# Nanobody replacements against a cytidyltransferase-like protein

The target was a cytidyltransferase-like domain-containing protein from Chloroflexota.

Target sequence: MNNLKKLQINKINYLHYDIQLSLNNDITDYSKYLIFPGSFNPIHEGHLKLLKSGMYISDKKPAFEISFKNVDKPDLSLEEISKRINQFKTINELLVTNEATFLGKSILFKGADFLIGGDTLIRLFANKYYNSEMNSNKIIDQFIQLKNFGTKFIVGGRTVDDKFVTVDNVFIPEQIKEMFIGIPRKMFESGISSNKIRSKMKKD

Starting nanobody, numbered sequentially along the chain: QVQLQESGGGLVQAGGSLRLSCAASGSDISTNNMGWYRQAPGKQREFVAISTRLRNIYAGSVKGRFTISRDNAKNTVYLQMNSLEPEDTAVYYCNVEYGGDEYWGQGTQVTVSA

The two are predicted to dock like this:
Amino acid sequence: MNNLKKLQINKINYLHYDIQLSLNNDITDYSKYLIFPGSFNPIHEGHLKLLKSGMYISDKKPAFEISFKNVDKPDLSLEEISKRINQFKTINELLVTNEATFLGKSILFKGADFLIGGDTLIRLFANKYYNSEMNSNKIIDQFIQLKNFGTKFIVGGRTVDDKFVTVDNVFIPEQIKEMFIGIPRKMFESGISSNKIRSKMKKD
Amino acid sequence: QVQLQESGGGLVQAGGSLRLSCAASGSDISTNNMGWYRQAPGKQREFVAISTRLRNIYAGSVKGRFTISRDNAKNTVYLQMNSLEPEDTAVYYCNVEYGGDEYWGQGTQVTVSA
Repeated sequence: MNNLKKLQINKINYLHYDIQLSLNNDITDYSKYLIFPGSFNPIHEGHLKLLKSGMYISDKKPAFEISFKNVDKPDLSLEEISKRINQFKTINELLVTNEATFLGKSILFKGADFLIGGDTLIRLFANKYYNSEMNSNKIIDQFIQLKNFGTKFIVGGRTVDDKFVTVDNVFIPEQIKEMFIGIPRKMFESGISSNKIRSKMKKD
Repeated sequence: QVQLQESGGGLVQAGGSLRLSCAASGSDISTNNMGWYRQAPGKQREFVAISTRLRNIYAGSVKGRFTISRDNAKNTVYLQMNSLEPEDTAVYYCNVEYGGDEYWGQGTQVTVSA
């Protein structure tokens, strides 16, 4: 039974691939990781730029994350997840899980922070489709648990209808608002990206 | 709306210190990204320092000499500038990101003489 099948049936909890898609079994402490969950179908330059900007503000080691499970979609097949995994060769470290929620991922990768886009922020807190009191309380309770773990969310904004959408202009419940940190717009959107500025200034 | 007012600029000898202040009015900015930029004559505006809720970030040319800080009770951000060099001569601008927009002060002149 290959490792992806073992993960799919919960015989193992996650897989960690290096940049050559070899398994990395040596990591047991994820407190220095910035994890970027996503579908990555396909991965593109916007994802890479967002990750670089998030690394700059968090000063943590990056890893992408993909999961068999999604909140709003059917589970991925072995073939589908294998196809997505192959994109990451020579790109970056990759985590593969069977967890749909940030709480589930945080239990696996205790101490890690998460990188999310502004679209994810909107989906979490502005989506009226999930705006029943019971569903809202369940979501808030999960984030309160993450807050108690010390988990932070690094948020990359998006321009939507000529408005930059970020932590400053999406409603976030006050109990959890402090755990969401916006990437500075000039470091995210400009040609003077935080990586370029940091590299240039370190050589001085 | 947010309005920013810088102060604390002036003339100082090389090796000296200055403390810049940026007072915000119109809204509470205690959780917002706030920063300092500078523009020397004939040059483009360049990044100096930014305060986020996660950490403070500095341009390499000022790291170890400049310190950004906040006083949230006064709705104010500061830039402590030590070991000033003539190359630090510029107009210094405060910036805040609020409500998806960027707000800028009018600037304060810093002149460092040899």

All structures and outcomes here were computed rather than measured, and real binding may differ.

## D101G

The binder's Asp101, in CDR3, had no steady contact with the target. D101G was predicted to benefit binding relative to the starting design and was carried forward.

Gly101 made no steady contact either, but the backbones of binder residues Tyr98 and Gly100 gained hydrogen bonds to target Asp168, while CDR2 lost some packing. Extra flexibility, or one less negative charge, may have let CDR3 settle against that aspartate.

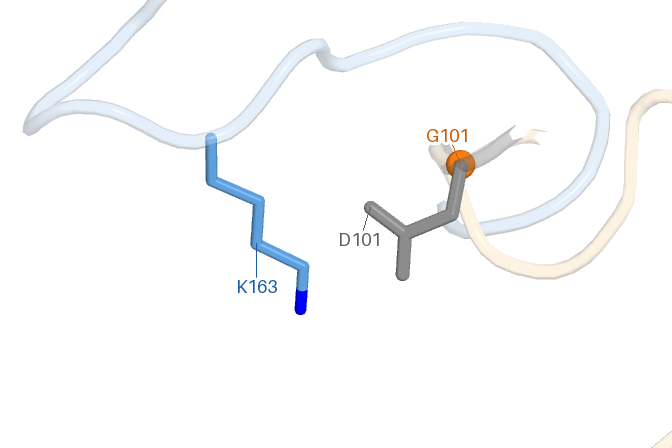
D101G near target Lys163, with the old side chain in gray, the new one in orange and target residues in blue. In every panel, a dashed line is a polar contact in that particular model; the discussion ignores those that don't recur across predictions.

## R53Y

Arg53, in the binder's CDR2, lay against target Glu178 and hydrogen-bonded to its backbone. Versus the best design so far, R53Y was predicted to bind far worse.

No reliable pose emerged. A rigid, neutral ring probably could not replace a long, positive hydrogen-bond donor beside an acidic residue.

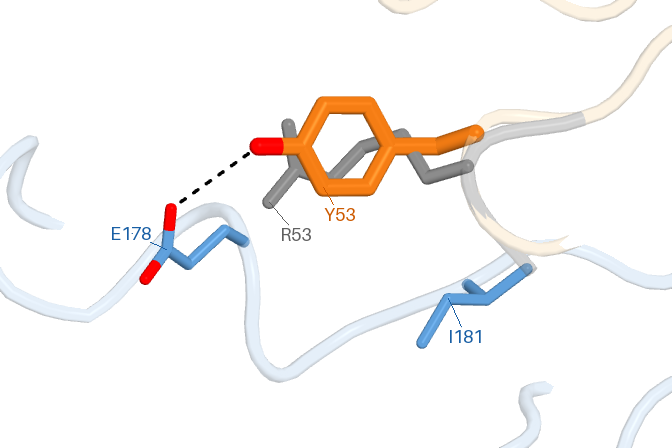
R53Y with target Glu178 and Ile181.

## R55K+I57L

In the binder's CDR2, Arg55 rested on target Ile57, while the binder's own Ile57 touched target Tyr56, Ile57 and Met187. With R55K+I57L, predicted affinity climbed, and both replacements were kept.

Lys55 still touched target Ile57, and added a hydrogen bond to the Tyr56 backbone and a salt bridge to Asp59. Leu57 packed against target Ile57 and Met187. The new polar contacts offered a plausible explanation, though neither replacement was tested alone.

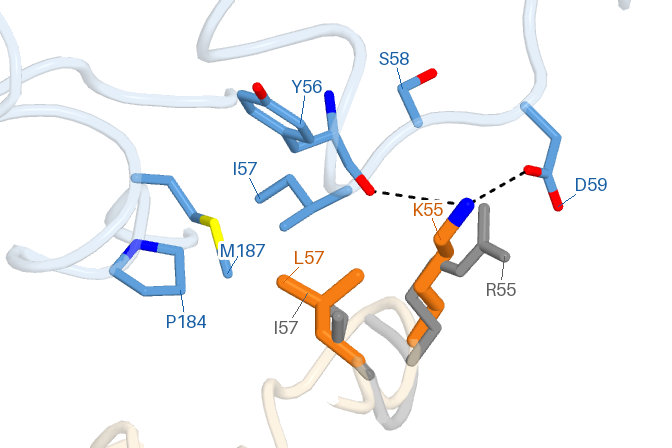
R55K+I57L with target Tyr56, Ile57, Asp59 and Met187.

## K55G+Y98D

The binder's Lys55 engaged target Tyr56, Ile57 and Asp59, and the backbone of Tyr98, in CDR3, hydrogen-bonded to target Asp168. The model suggested that K55G+Y98D severely hindered recognition of the target.

The candidate had no dependable pose. Glycine could not form the salt bridge, and aspartate risked repulsion from Asp168. Either could have been responsible.

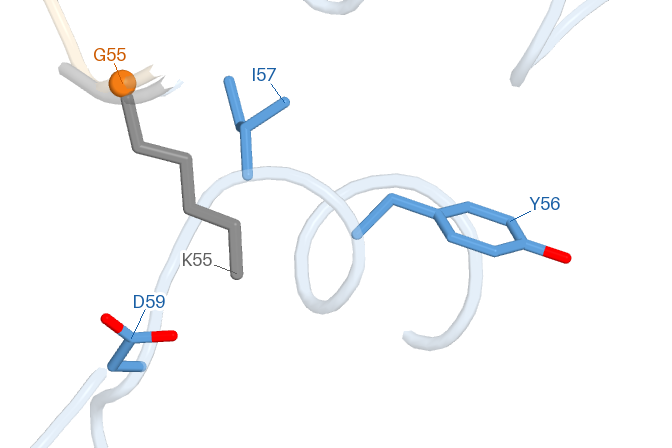
K55G, laid onto the earlier design's pose, with target Tyr56, Ile57 and Asp59.

## T52N

Thr52, in the binder's CDR2, packed against target Pro184. Following T52N, the target was expected to be bound better than by the best design so far, so Asn52 joined Lys55, Leu57 and Gly101.

Asn52 kept the proline contact and added a hydrogen bond to the backbone of target Gly182. Nearby, binder Asn33 met Pro184, Arg53 bonded to the Phe180 backbone, and Leu54 left target Ile57 and Ser58 for Ile181. The amide's longer reach probably helped seat CDR2 along this target strand.

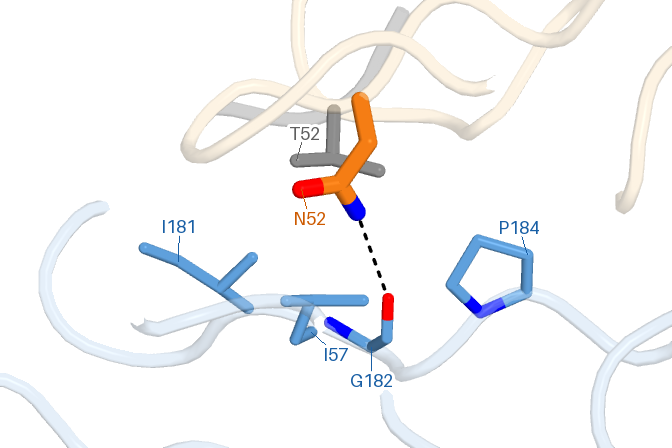
T52N with target Ile181, Gly182 and Pro184.

## K55R+G101R

The binder's Lys55 held its contacts with target Tyr56, Ile57 and Asp59, while Gly101 only grazed target Arg185. Relative to the best design so far, K55R+G101R was predicted to be highly detrimental to binding.

The model could not place this candidate with confidence. Arg101 may have stiffened CDR3 or repelled target Arg185. Arginine at 55 had supported a pose in earlier designs, but its share here remained unknown.

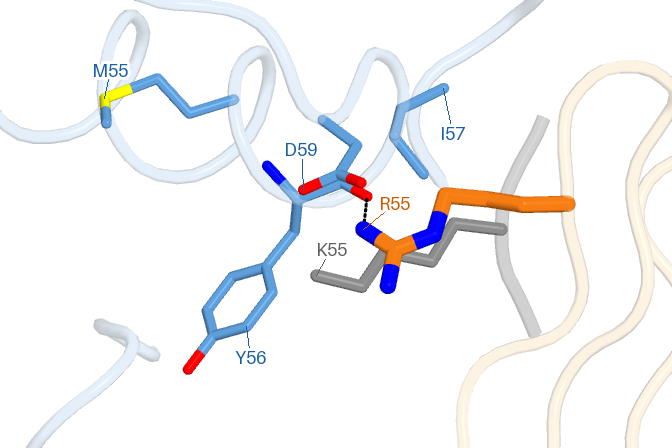
K55R with target Tyr56, Ile57 and Asp59.

## E97W+G100D

In the binder's CDR3, Glu97 packed against target Pro184 and Arg185 and hydrogen-bonded to the Arg185 backbone. The backbone of Gly100 bonded to target Asp168 and Arg185. Versus the best design so far, E97W+G100D bound far worse in the prediction.

No convincing pose was found. Tryptophan lacked the carboxylate that could accept a backbone hydrogen bond, and aspartate brought a side chain and like charge near Asp168. The two effects could not be separated.

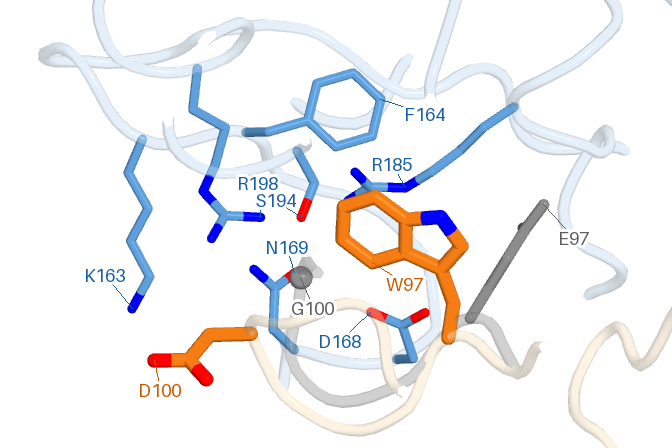
E97W+G100D, laid onto the earlier design's pose, with target Asp168, Asn169 and Arg185.

## G100K

The binder's Gly100 linked target Asp168 and Arg185 through its backbone alone. With G100K, computed affinity dropped sharply.

The binding position became uncertain, although lysine could in principle have paired with Asp168. Since aspartate here had also been part of a much weaker prediction, the likelier requirement was glycine's small size or backbone freedom, rather than a particular charge.

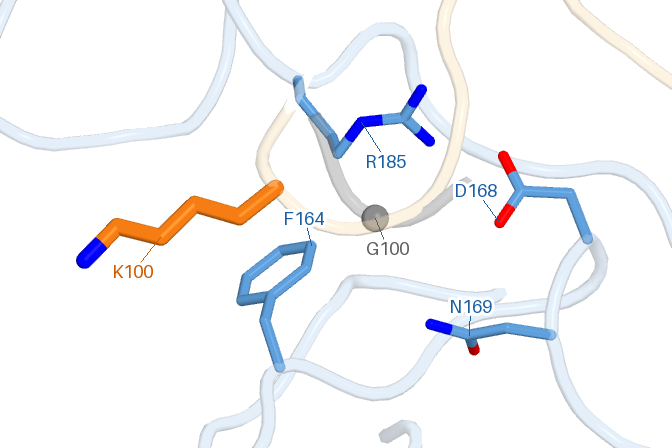
G100K with target Phe164, Asp168, Asn169 and Arg185.

## K55Y

The binder's Lys55 lay across target Ile57, bonded to the Tyr56 backbone and paired with Asp59. The model suggested that K55Y greatly hindered recognition.

It offered no trustworthy pose. Tyrosine could pack and donate a hydrogen bond, but could not form a salt bridge. This single replacement pointed to a need for a flexible, positive side chain near Asp59.

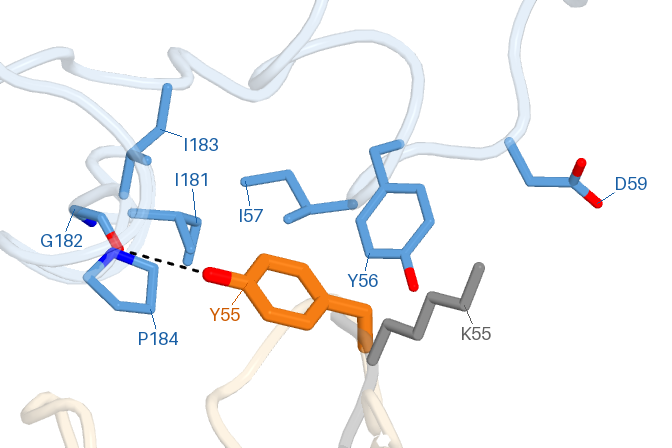
K55Y with target Tyr56, Ile57 and Asp59.

## N52Y+K55N

The binder's Asn52 contacted target Gly182 and Pro184, and Lys55 contacted target Tyr56, Ile57 and Asp59. Following N52Y+K55N, the target was expected to be bound far worse than by the best design so far.

The complex had no well-defined arrangement. Tyrosine may have been too large beside the strand, and asparagine too short and uncharged to replace lysine, but neither was isolated.

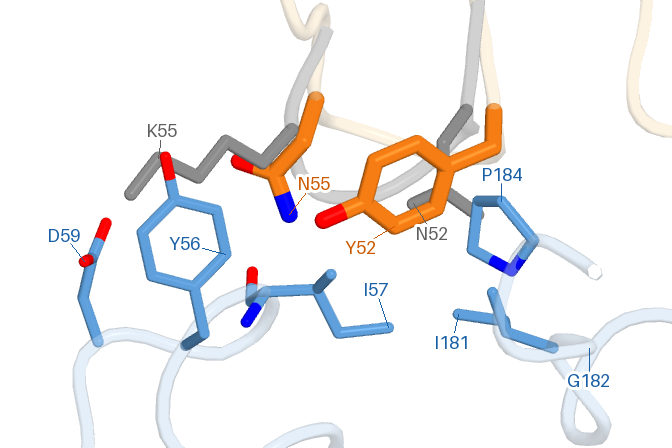
N52Y+K55N, laid onto the earlier design's pose, with target Tyr56, Asp59, Gly182 and Pro184.

## R53D

The binder's Arg53 packed against target Glu178 and hydrogen-bonded to the backbones of Glu178 and Phe180. R53D was predicted to harm binding greatly relative to the best design so far.

The pose shifted, leaving Asp53 against target Ile181 without either hydrogen bond. Binder Leu54 lost target Lys152, and binder Asp28 approached the like-charged target Glu174. As with tyrosine, the likely problem was losing arginine's reach and its ability to donate several hydrogen bonds to backbone carbonyls.

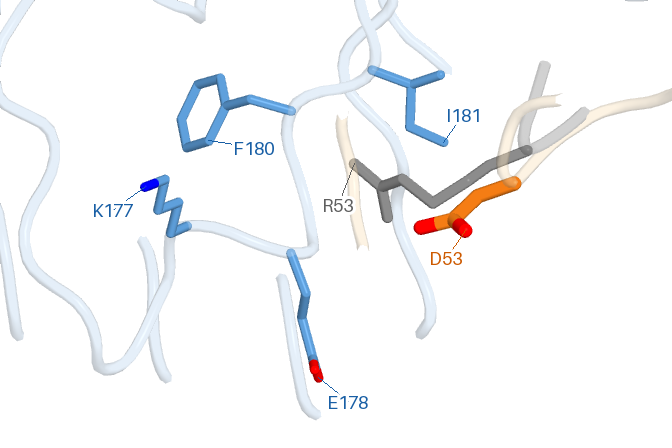
R53D with target Glu178, Phe180 and Ile181.

## L54F

Leu54, in the binder's CDR2, nestled against target Lys152, Ile154 and Ile181. Versus the best design so far, L54F was computed to bind far worse.

No pose could be assigned reliably. Both side chains were hydrophobic, so shape was the probable cause: a broad, flat ring may not have fitted where branched leucine did.

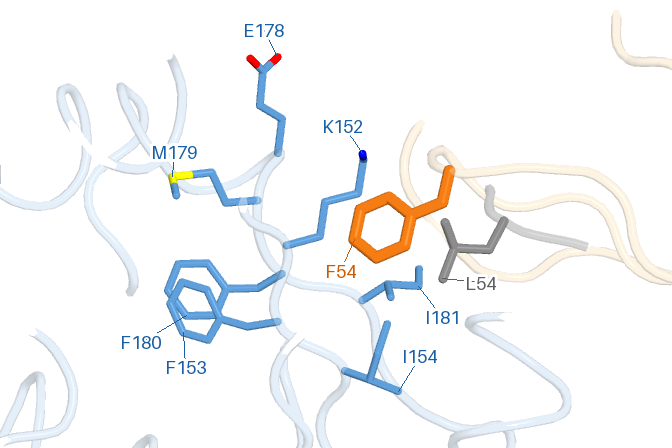
L54F with target Lys152, Ile154 and Ile181.

## N52L+E102I

The binder's Asn52 bonded to the backbone of target Gly182 and touched Pro184, while Glu102, in CDR3, rested on target Arg185. With N52L+E102I, predicted affinity fell steeply.

In a shifted pose, Leu52 packed against target Ile57, Ile181 and Pro184, and Ile102 against Arg185 and Lys186. Binder Arg53 moved from Glu178 to Lys177 and Val167. The added packing apparently did not make up for the lost Gly182 hydrogen bond, the lost negative charge near Arg185, or both.

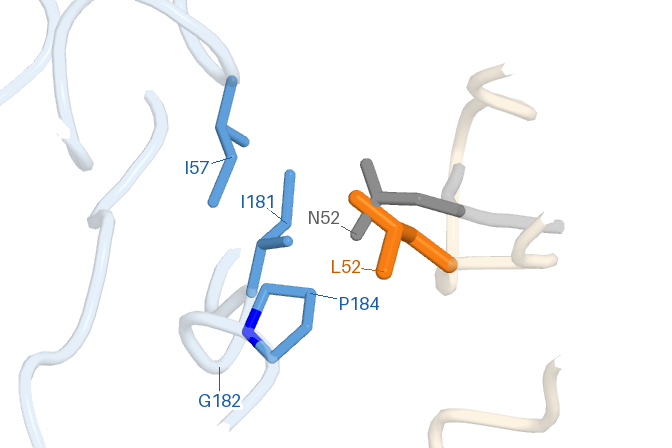
N52L with target Ile57, Ile181, Gly182 and Pro184.

## T31V

Thr31, in the binder's CDR1, made only glancing contact with target Lys177. The model suggested that T31V strongly hindered recognition.

The candidate lacked a credible pose, which so slight a contact did not explain. Valine was nearly the same shape, so threonine's hydroxyl may have mattered for solvation or for the loop's own structure.

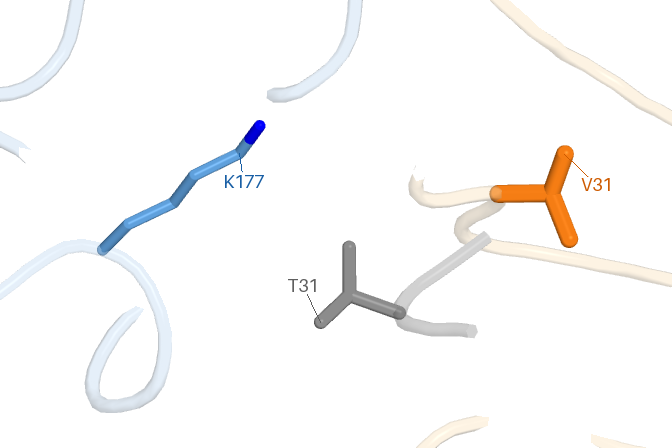
T31V, laid onto the earlier design's pose, with target Lys177.

## I50M+G99L

Ile50, in the binder's CDR2, packed against target Pro184, and the backbone of Gly99, in CDR3, hydrogen-bonded to target Asp168. Following I50M+G99L, the target was expected to be bound much less well than by the best design so far.

The model settled on no firm pose. Leucine may have distorted the glycine-rich loop, or methionine may have fitted the proline poorly. The pairing left this unresolved.

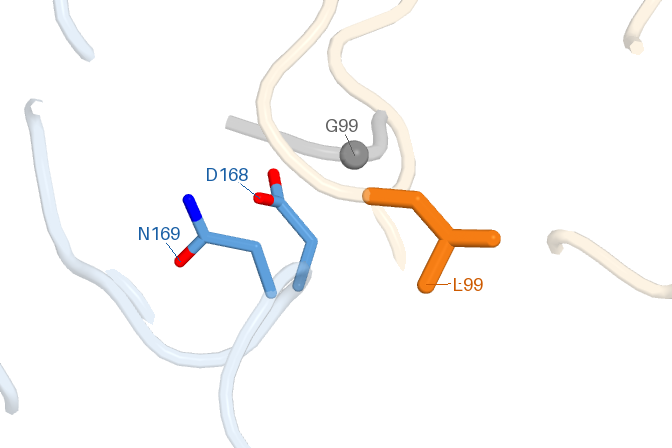
G99L, laid onto the earlier design's pose, with target Asp168 and Asn169.

## L57M

The binder's Leu57 packed against target Tyr56, Ile57 and Met187. Relative to the best design so far, L57M was predicted to be very detrimental to binding.

Met57 kept those partners and added target Pro184, while binder Leu54 lost target Ile154. These modest changes did not account for so large a decline, though methionine's greater flexibility may have contributed.

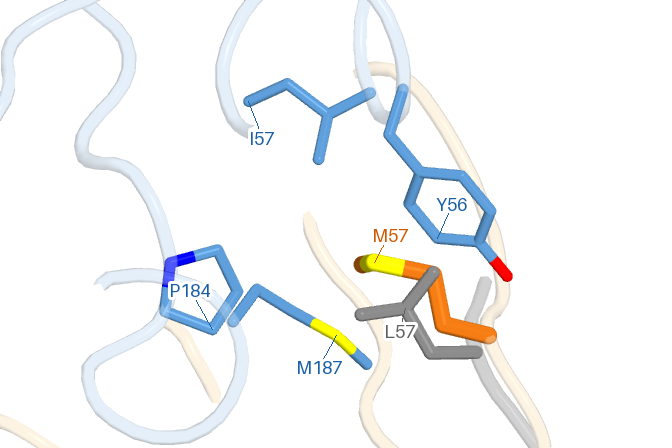
L57M with target Tyr56, Ile57, Pro184 and Met187.

## The final design and what the predictions favor

The best design overall carried T52N+R55K+I57L+D101G. It had a confidently modelled interface and was predicted to bind far better than the starting nanobody.

Final sequence: QVQLQESGGGLVQAGGSLRLSCAASGSDISTNNMGWYRQAPGKQREFVAISNRLKNLYAGSVKGRFTISRDNAKNTVYLQMNSLEPEDTAVYYCNVEYGGGEYWGQGTQVTVSA

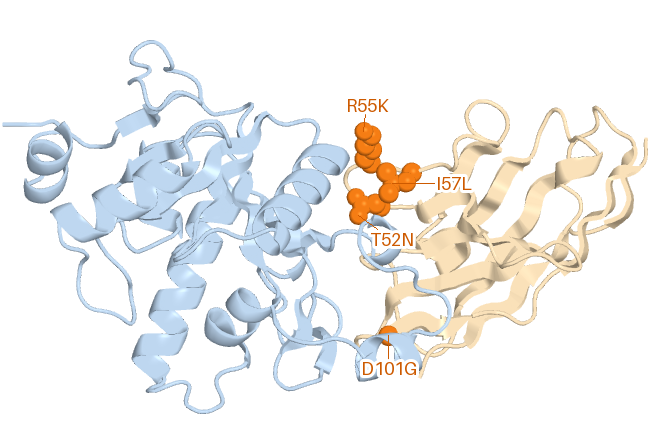
The whole final complex, with the target in pale blue, the binder in pale orange and the side chains that differ from the start as orange spheres.

The predictions favor a CDR2 that hydrogen-bonds to the target's backbone: a small amide at binder position 52 for Gly182, arginine at 53 for Glu178 and Phe180, and lysine at 55 for Tyr56 and a salt bridge to Asp59. Branched hydrophobic side chains complete the fit, with binder Ile50 on Pro184, Leu54 against Lys152, Ile154 and Ile181, and Leu57 against the target's Tyr56, Ile57 and Met187. Binder Asn33 also engages Gly182 and Pro184, though it was never varied.

In CDR3, they favor glycines at 99 to 101, which appear to let the backbone reach target Asp168 and Arg185, with Glu97 and Glu102 alongside Arg185. The evidence is most direct for 100 and 101, since 50, 97, 99 and 102 changed only in pairs.

The predictions argue against aromatic rings at binder positions 53 to 55, aspartate at 53, lysine at 100, and even the conservative-looking valine at 31 and methionine at 57. Above all, they favor keeping backbone hydrogen bonds and a close fit over adding hydrophobic bulk.